Our target is KdsC, the 3-deoxy-D-manno-octulosonate 8-phosphate phosphatase, from Gemmatimonadota.

Here is the target sequence: MPQTTARQIRLVVFDVDGVMTDGGIYMGEAGDGNPLELKRFNVQDGLGIKFLQAANLQVALLSGRVSEATRMRAAELGVRDVFQDAGARKIPVLQRLLDARGLGWSAVALLGDDLADLPVLRRVGLPATVADAAPEVLRVAAWQSTRRGGHGAVREFVEALLRARGEWTGLVDEYCRKRSG

And here is the starting nanobody, numbered sequentially along its chain: QVQLVETGGGLVQTGGSLRLSCKASGRITDNAVFGWFRQAPGKERDFVAKIAIFLDVTTYADSVKGRFTISRDNASNMVYLLMNNLKPEDTAVYYCAAPNQLSGPGLRPSEYDYWGQGTQVTVSS

Predicted structure:
């Protein structure tokens, strides 16, 4: 990961399914008869996202699927910028966010895995992907995790980004200090 | 869901010090962020400082950096703003604020959902 590119990043965007999850969707019915959708999120990824926020990087979730599980996970992690669009038109959604924040596309890192991510991956300053991404995504990515989606790929990306920025070791030290009582 | 009450304002001479306090009550999570803003007469509310609970990460406006210190007491849910080397241009109503969930860098008043009533700080020559 180029240090110059990493230092320019101000916004980190994650696709949800196949990135924060393994792409599995558990569907059913709640006890009150309402639809229930479950996703499995990785705990190490969650701490990674908290470290991004501690580094004063903005975080957004960008999904082509509307899911209560995603809203719940975002709330747990303190991520307010959650965009769930069933039409999967990610460029207009992300452009509006960039305009609201005064950011250009070069300030964006995006971790994606599948065909719906290609348009935004071609525009961002740091296109990233996971070990089990679609071949088309691999061709445009500047960085690929060794871990699969839902199995620590987000955490691996966060570590790589923050190391390239020279910030990882200091954040880990502070985290350990705060937990030592 | 969060209520904020500021105290500690007052009149102080140039070069003096003052500590503002913000008592936070309600639902406070490890995602919580607290900010201090100030509003001089005839001006918009300006960012002063913020603290994120997760690692007590602080951010300061350039105009106060090195003079002001934001801190918190975990046991009492108090957020403090220690203001040293005060100048007449620091005269303003100071507001404690918190977002429901922070969106963006936290430097603009529009990113904050809950506000205290404000406390007046007046710095005389």

The structures are computed, and every effect on binding comes from a calculation rather than an experiment.

We begin with N31K, L55N and S103Q. Where these edits are made together, predicted affinity falls steeply, and the model cannot place the binder reliably. In the parent, our starting design, Asn31 in CDR1 hydrogen-bonds to the target's Lys50 and to the backbone of Ala75 and Glu76. The binder's Leu55, in CDR2, rests against target Phe51, Glu174 and Tyr175, while its Ser103, in CDR3, hydrogen-bonds to target Asp81 and Arg101. Lysine near lysine could repel, asparagine gives up hydrophobic surface, and glutamine may be too long. Any of these could be responsible.

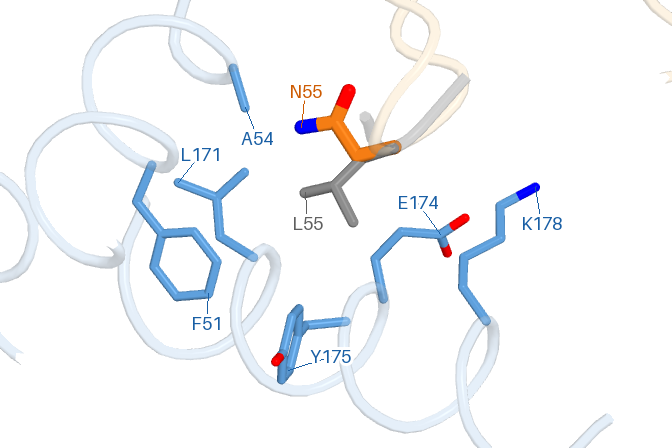
L55N laid onto the parent's pose near target Phe51, Glu174 and Tyr175, with the old side chain gray, the new one orange and target residues blue. Each close-up shows one of several predicted models, with close polar atoms joined by dashes; the text follows the consensus of the predictions, so the two can differ.

Next come N31H, L102F and S103D. The prediction is a large regression from the parent, again without a dependable pose. The binder's Leu102 only grazes target Gly78 and Arg80, so phenylalanine changes a light contact. The other edits disturb hydrogen bonds, and aspartate at 103 would bring negative charge close to the target's Asp81. That is a plausible problem, though this variant cannot single it out.

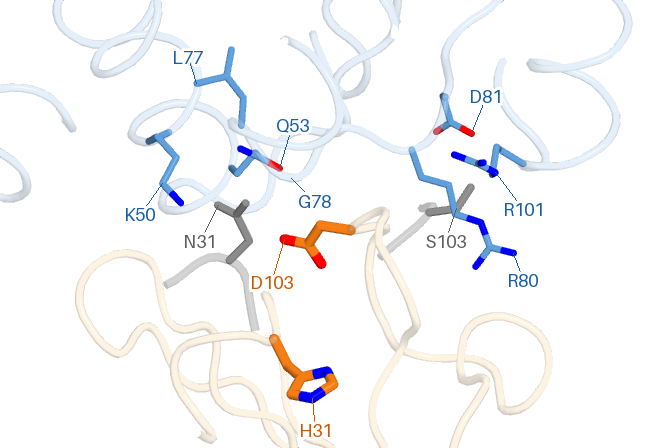
N31H and S103D laid onto the parent's pose, with target Lys50, Gly78, Arg80, Asp81 and Arg101.

Now take S103T alone. The bottom line is far poorer predicted binding, with no trustworthy pose. Threonine keeps the hydroxyl that serine offers target Asp81 and Arg101, and adds just a methyl group. Since the serine also lies against target Arg80, I infer a snug site where even a small branch gets in the way.

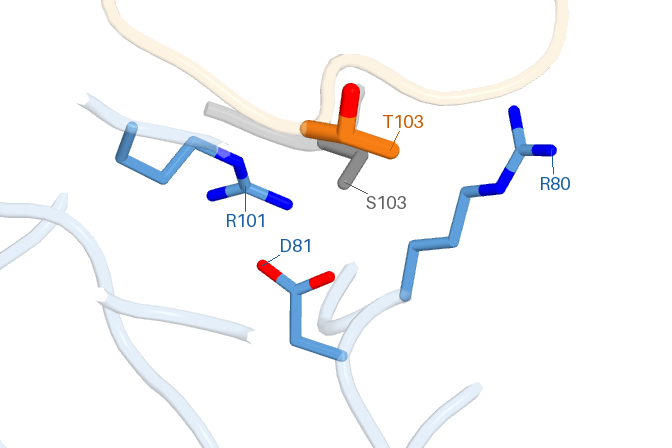
S103T beside target Arg80, Asp81 and Arg101.

The N31F variant shows greatly reduced binding in the calculation, and its placement is uncertain. A phenyl ring cannot replace the amide's hydrogen bonds to target Lys50 and the nearby backbone, and it needs more room beside target Gly78. Lysine and histidine here also belong to much weaker variants, which fits a preference for a compact polar group.

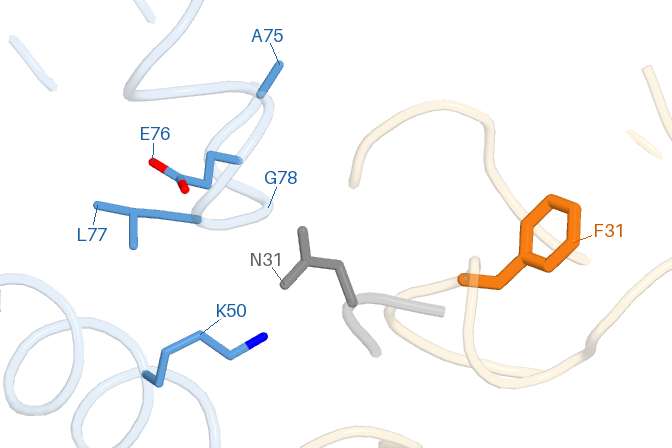
N31F laid onto the parent's pose, with target Lys50, Ala75, Glu76 and Gly78.

For G104Y, in CDR3, modelled binding seems far weaker than the parent's, and no convincing pose emerges. The glycine only brushes target Gln58, Asp81 and Arg101, so lost contacts explain little. Perhaps the loop needs glycine's backbone freedom, or perhaps there is no space for a ring.

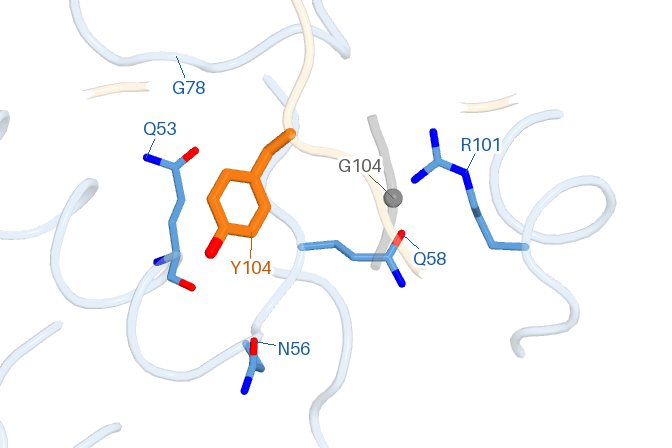
G104Y laid onto the parent's pose, with target Gln53, Asn56, Gln58 and Arg101.

A52L, Q101L and L102I together are expected to improve binding greatly. In CDR2, Ala52 has no consistent contact, whereas Leu52 reaches target Gln53 and Ala54. In CDR3, Leu101 keeps glutamine's packing and backbone hydrogen bond with target Arg80, and also covers Ala75, Gly78 and Val79. Ile102 turns a glancing contact into packing against target Gln53 and backbone-to-backbone hydrogen bonds with Gly78 and Arg80.

There is a cost, as the binder's Asn31 lets go of target Lys50 and Gly78. Still, the aliphatic side chains appear to fill gaps and seat CDR3 along the target's exposed backbone. We cannot divide the credit, and all three edits go into the new parent.

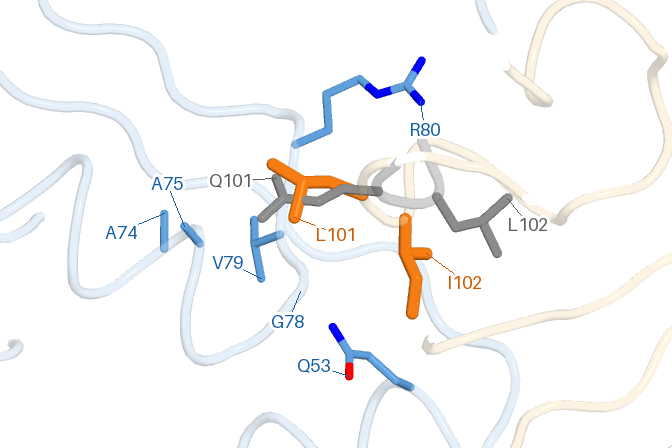
Q101L and L102I with target Gln53, Ala75, Gly78, Val79 and Arg80.

Where L101Y is made on that parent, predicted affinity drops sharply and the pose becomes unreliable. Leucine lies close against the target's Ala75 and its loop from Gly78 to Arg80. The longer, rigid tyrosine may not fit there without pushing CDR3 away from its backbone partners.

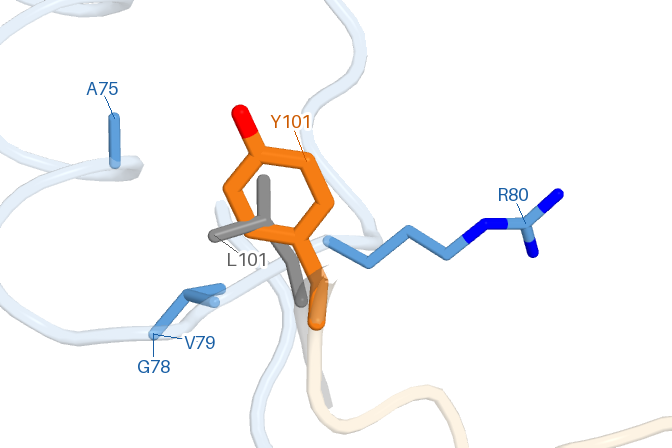
L101Y with target Ala75, Gly78, Val79 and Arg80.

Our next variant combines L55I, T59Q and S103D. It is computed to fall far behind the parent, with no settled pose. Isoleucine stays hydrophobic but branches earlier than leucine, changing the shape offered to target Phe51 and Tyr175. The binder's Thr59, in CDR2, hardly meets target Asn56. And we are again replacing Ser103, where threonine alone is very costly, so this says little about the other two edits.

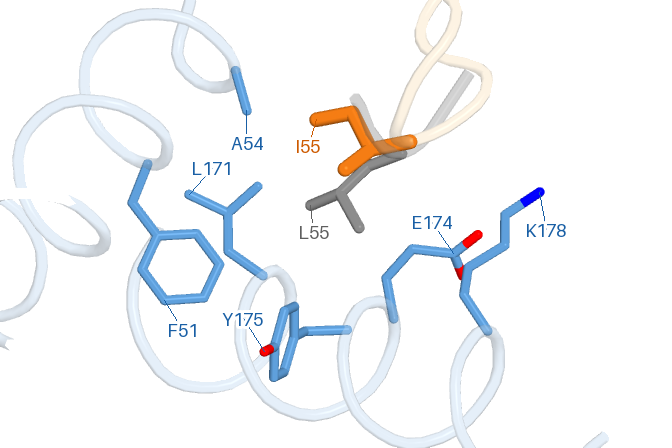
L55I laid onto the parent's pose, with target Phe51, Glu174 and Tyr175.

Consider L55Y, V57E and G104R. The upshot is much poorer predicted binding, and the model finds no pose it can support. Tyrosine enlarges the side chain facing target Phe51 and Tyr175. Glutamate puts a charge where CDR2's Val57 meets the methyl group of target Ala54. Arginine replaces a glycine that lies near target Arg101, risking both crowding and repulsion. These possibilities cannot be separated.

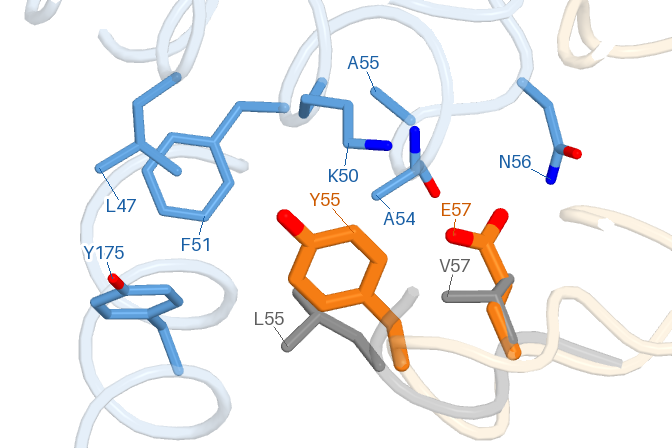
L55Y and V57E laid onto the parent's pose, with target Phe51, Ala54, Asn56 and Tyr175.

The variant with L55Q, P99N and G104F shows much weaker computed binding, also without a reliable placement. Glutamine brings a polar amide to leucine's partly aromatic patch, and CDR3's Pro99 gives up only a faint contact with target Arg80. Phenylalanine at 104 closely resembles the tyrosine we have already seen there, so it might account for the loss by itself.

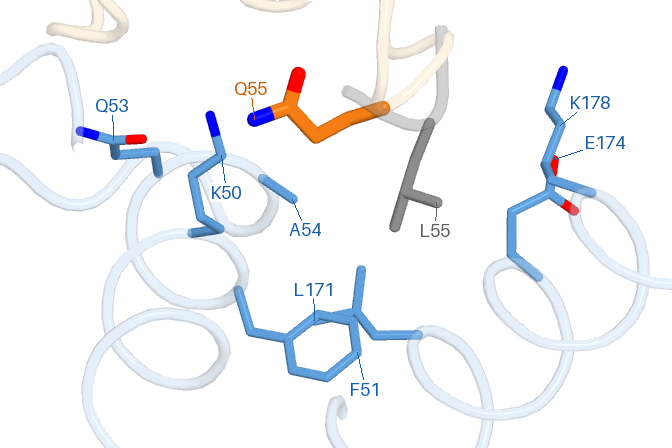
L55Q laid onto the parent's pose, with target Phe51, Ala54 and Glu174.

For P99V, predicted binding strength seems higher than the parent's. Valine, like proline, merely skims target Arg80, so the local contact does not explain the gain. Elsewhere, the binder's Asn31 picks up a hydrogen bond to the backbone of target Leu77. Removing proline's ring may let the loops settle differently. We carry Val99 forward.

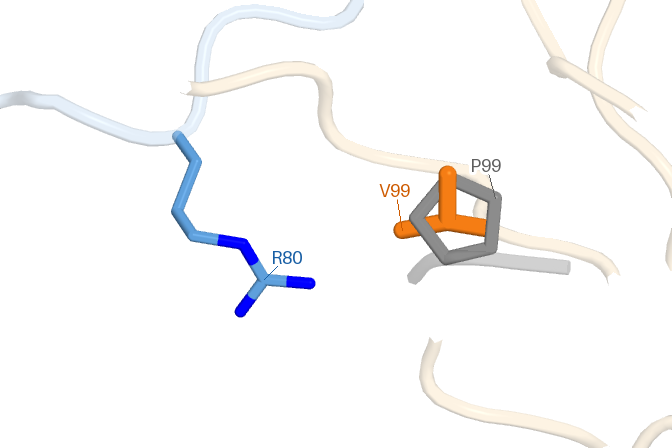
P99V beside target Arg80.

G106L, also in CDR3, is expected to improve binding. Neither glycine nor leucine makes a persistent target contact, so the effect is presumably indirect, perhaps through loop shape. The binder's Asn31 regains its hydrogen bond to target Lys50 and its contact with Gly78, while giving up the bond to Leu77. Its Ser103 loses a backbone hydrogen bond to target Arg101. Leu106 joins the parent.

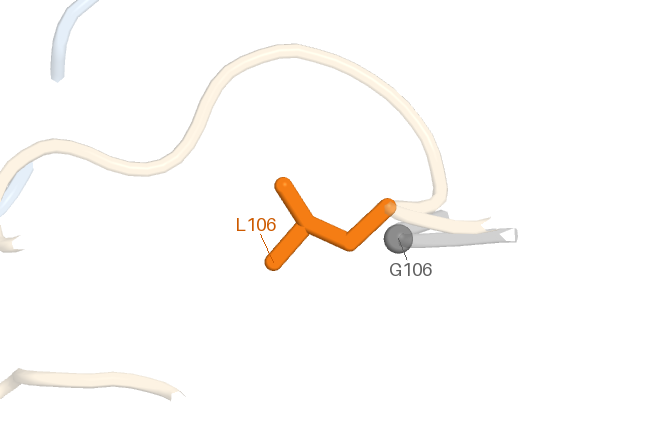
G106L, with no target residue close enough to be drawn.

Where I102R is made, modelled affinity slips. Arginine preserves both the packing against target Gln53 and the backbone bonds to Gly78 and Arg80. The visible change is at target Lys50, which loses its hydrogen bond with the binder's Asn31 and forms a salt bridge with the binder's Asp30. That exchange may be unfavorable, or isoleucine may simply support the loop better. The contacts do not settle it.

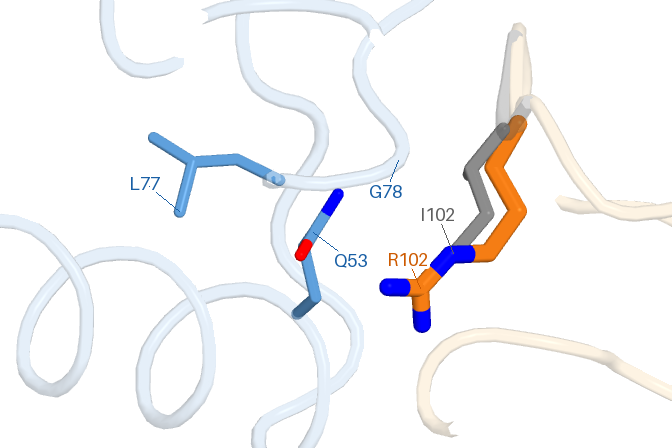
I102R with target Gln53, Leu77 and Gly78.

Now L101E, for which the prediction is essentially no change from the parent. Glutamate still lies against target Ala75, Gly78 and Arg80, although the backbone hydrogen bond to Arg80 disappears. Attraction to that arginine might compensate, but no salt bridge is seen. Set beside tyrosine, this suggests that size and shape matter more here than hydrophobicity. The parent keeps leucine.

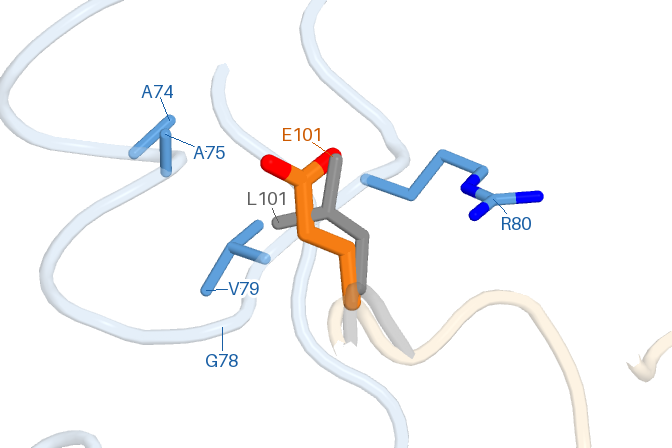
L101E with target Ala75, Gly78, Val79 and Arg80.

The bottom line on L55W, G104H and R108Y is far poorer predicted binding. This time we have a pose to examine. Trp55 retains target Phe51 and Tyr175, leaves Glu174, and reaches Ala54 and Lys50, bonding to the latter's backbone. His104 forms hydrogen bonds with target Asn56 and the backbone of Gln53. In CDR3, Tyr108 loses arginine's slight contact with target Ala100.

Notice that the binder's Phe54 has meanwhile lost target Phe51 and Ala54. The tryptophan may be displacing its neighbor, though its effect is not isolated. New hydrogen bonds do not guarantee a better design.

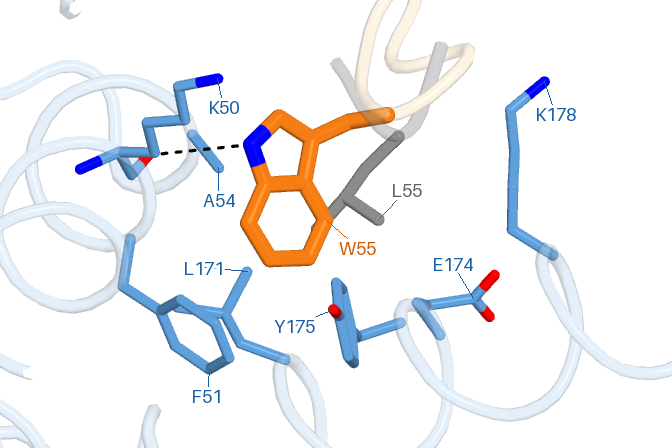
L55W with target Lys50, Phe51, Ala54 and Tyr175.

The F54Q variant shows greatly reduced predicted binding, and the model cannot position it with any certainty. In the parent, this CDR2 phenylalanine nestles among target Leu47, Lys50, Phe51, Ala54 and Tyr175. That largely hydrophobic surface suits a flat aromatic ring, and a smaller polar amide probably leaves it poorly filled.

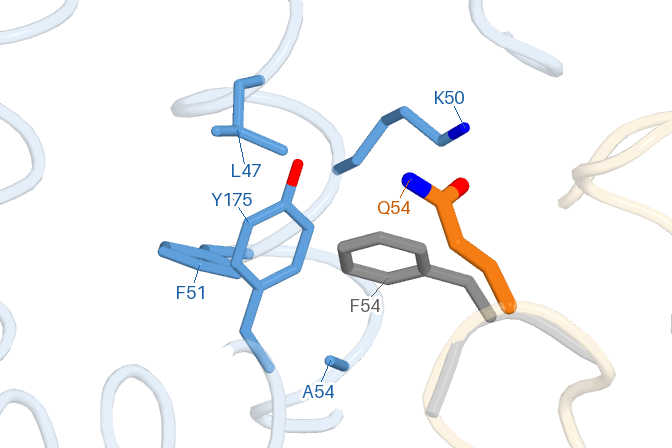
F54Q laid onto the parent's pose, with target Leu47, Lys50, Phe51, Ala54 and Tyr175.

For P105A, computed binding seems about level with the parent's. This CDR3 proline sits at the fringe of target Gln58 and Arg101, and alanine keeps only the light touch on Gln58. The ring appears to contribute little, and the parent stays as it is.

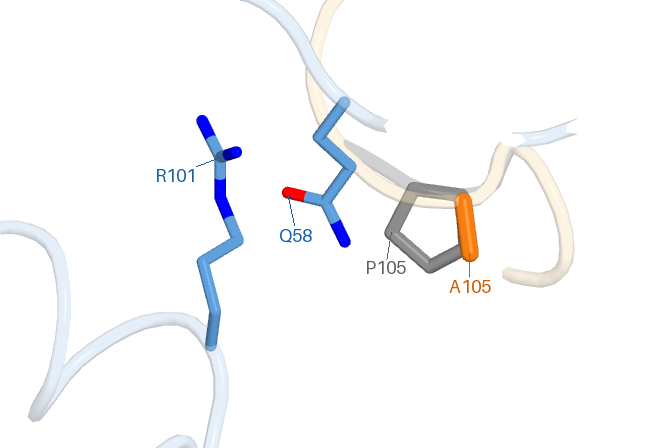
P105A beside target Gln58 and Arg101.

The best design therefore carries A52L, P99V, Q101L, L102I and G106L. It has a confidently modelled interface and is predicted to bind far better than the starting nanobody.

Here is its sequence: QVQLVETGGGLVQTGGSLRLSCKASGRITDNAVFGWFRQAPGKERDFVAKILIFLDVTTYADSVKGRFTISRDNASNMVYLLMNNLKPEDTAVYYCAAVNLISGPLLRPSEYDYWGQGTQVTVSS

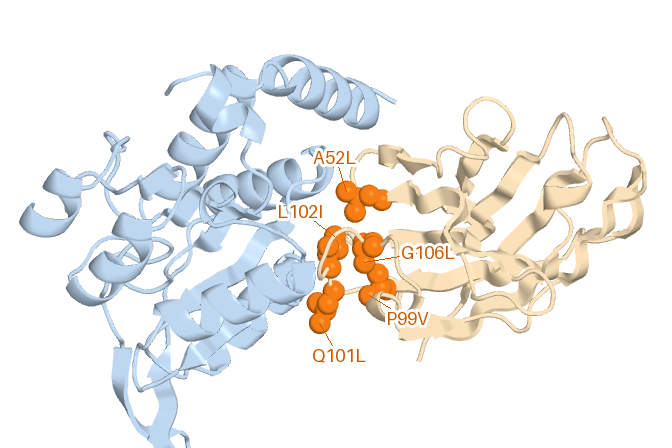
The final complex, with the target pale blue, the binder pale orange and side chains that differ from the start as orange spheres.

So what does this target want? On its helical face, the predictions favor an aromatic Phe54 from the binder, against target Leu47, Phe51 and Tyr175, flanked by aliphatic Leu52, Leu55 and Val57. Every replacement of Leu55 comes with other edits, so the case for keeping it is less direct.

Along the target's Gly78 to Asp81 loop, they favor backbone pairing through the binder's Ile102, a medium-sized leucine or glutamate at 101, and a small serine at 103. The binder's Asn31 supplies a compact amide for target Lys50 and the neighboring backbone, while its Asp56 and Asp113 form salt bridges with target Lys178 and Arg80, respectively. Val99 and Leu106 seem to help indirectly, and position 105 tolerates alanine.

On the binder, the predictions argue against large side chains at 31, 101 and 104, even an extra methyl at 103, arginine at 102, and trading the ring at 54 for a polar amide.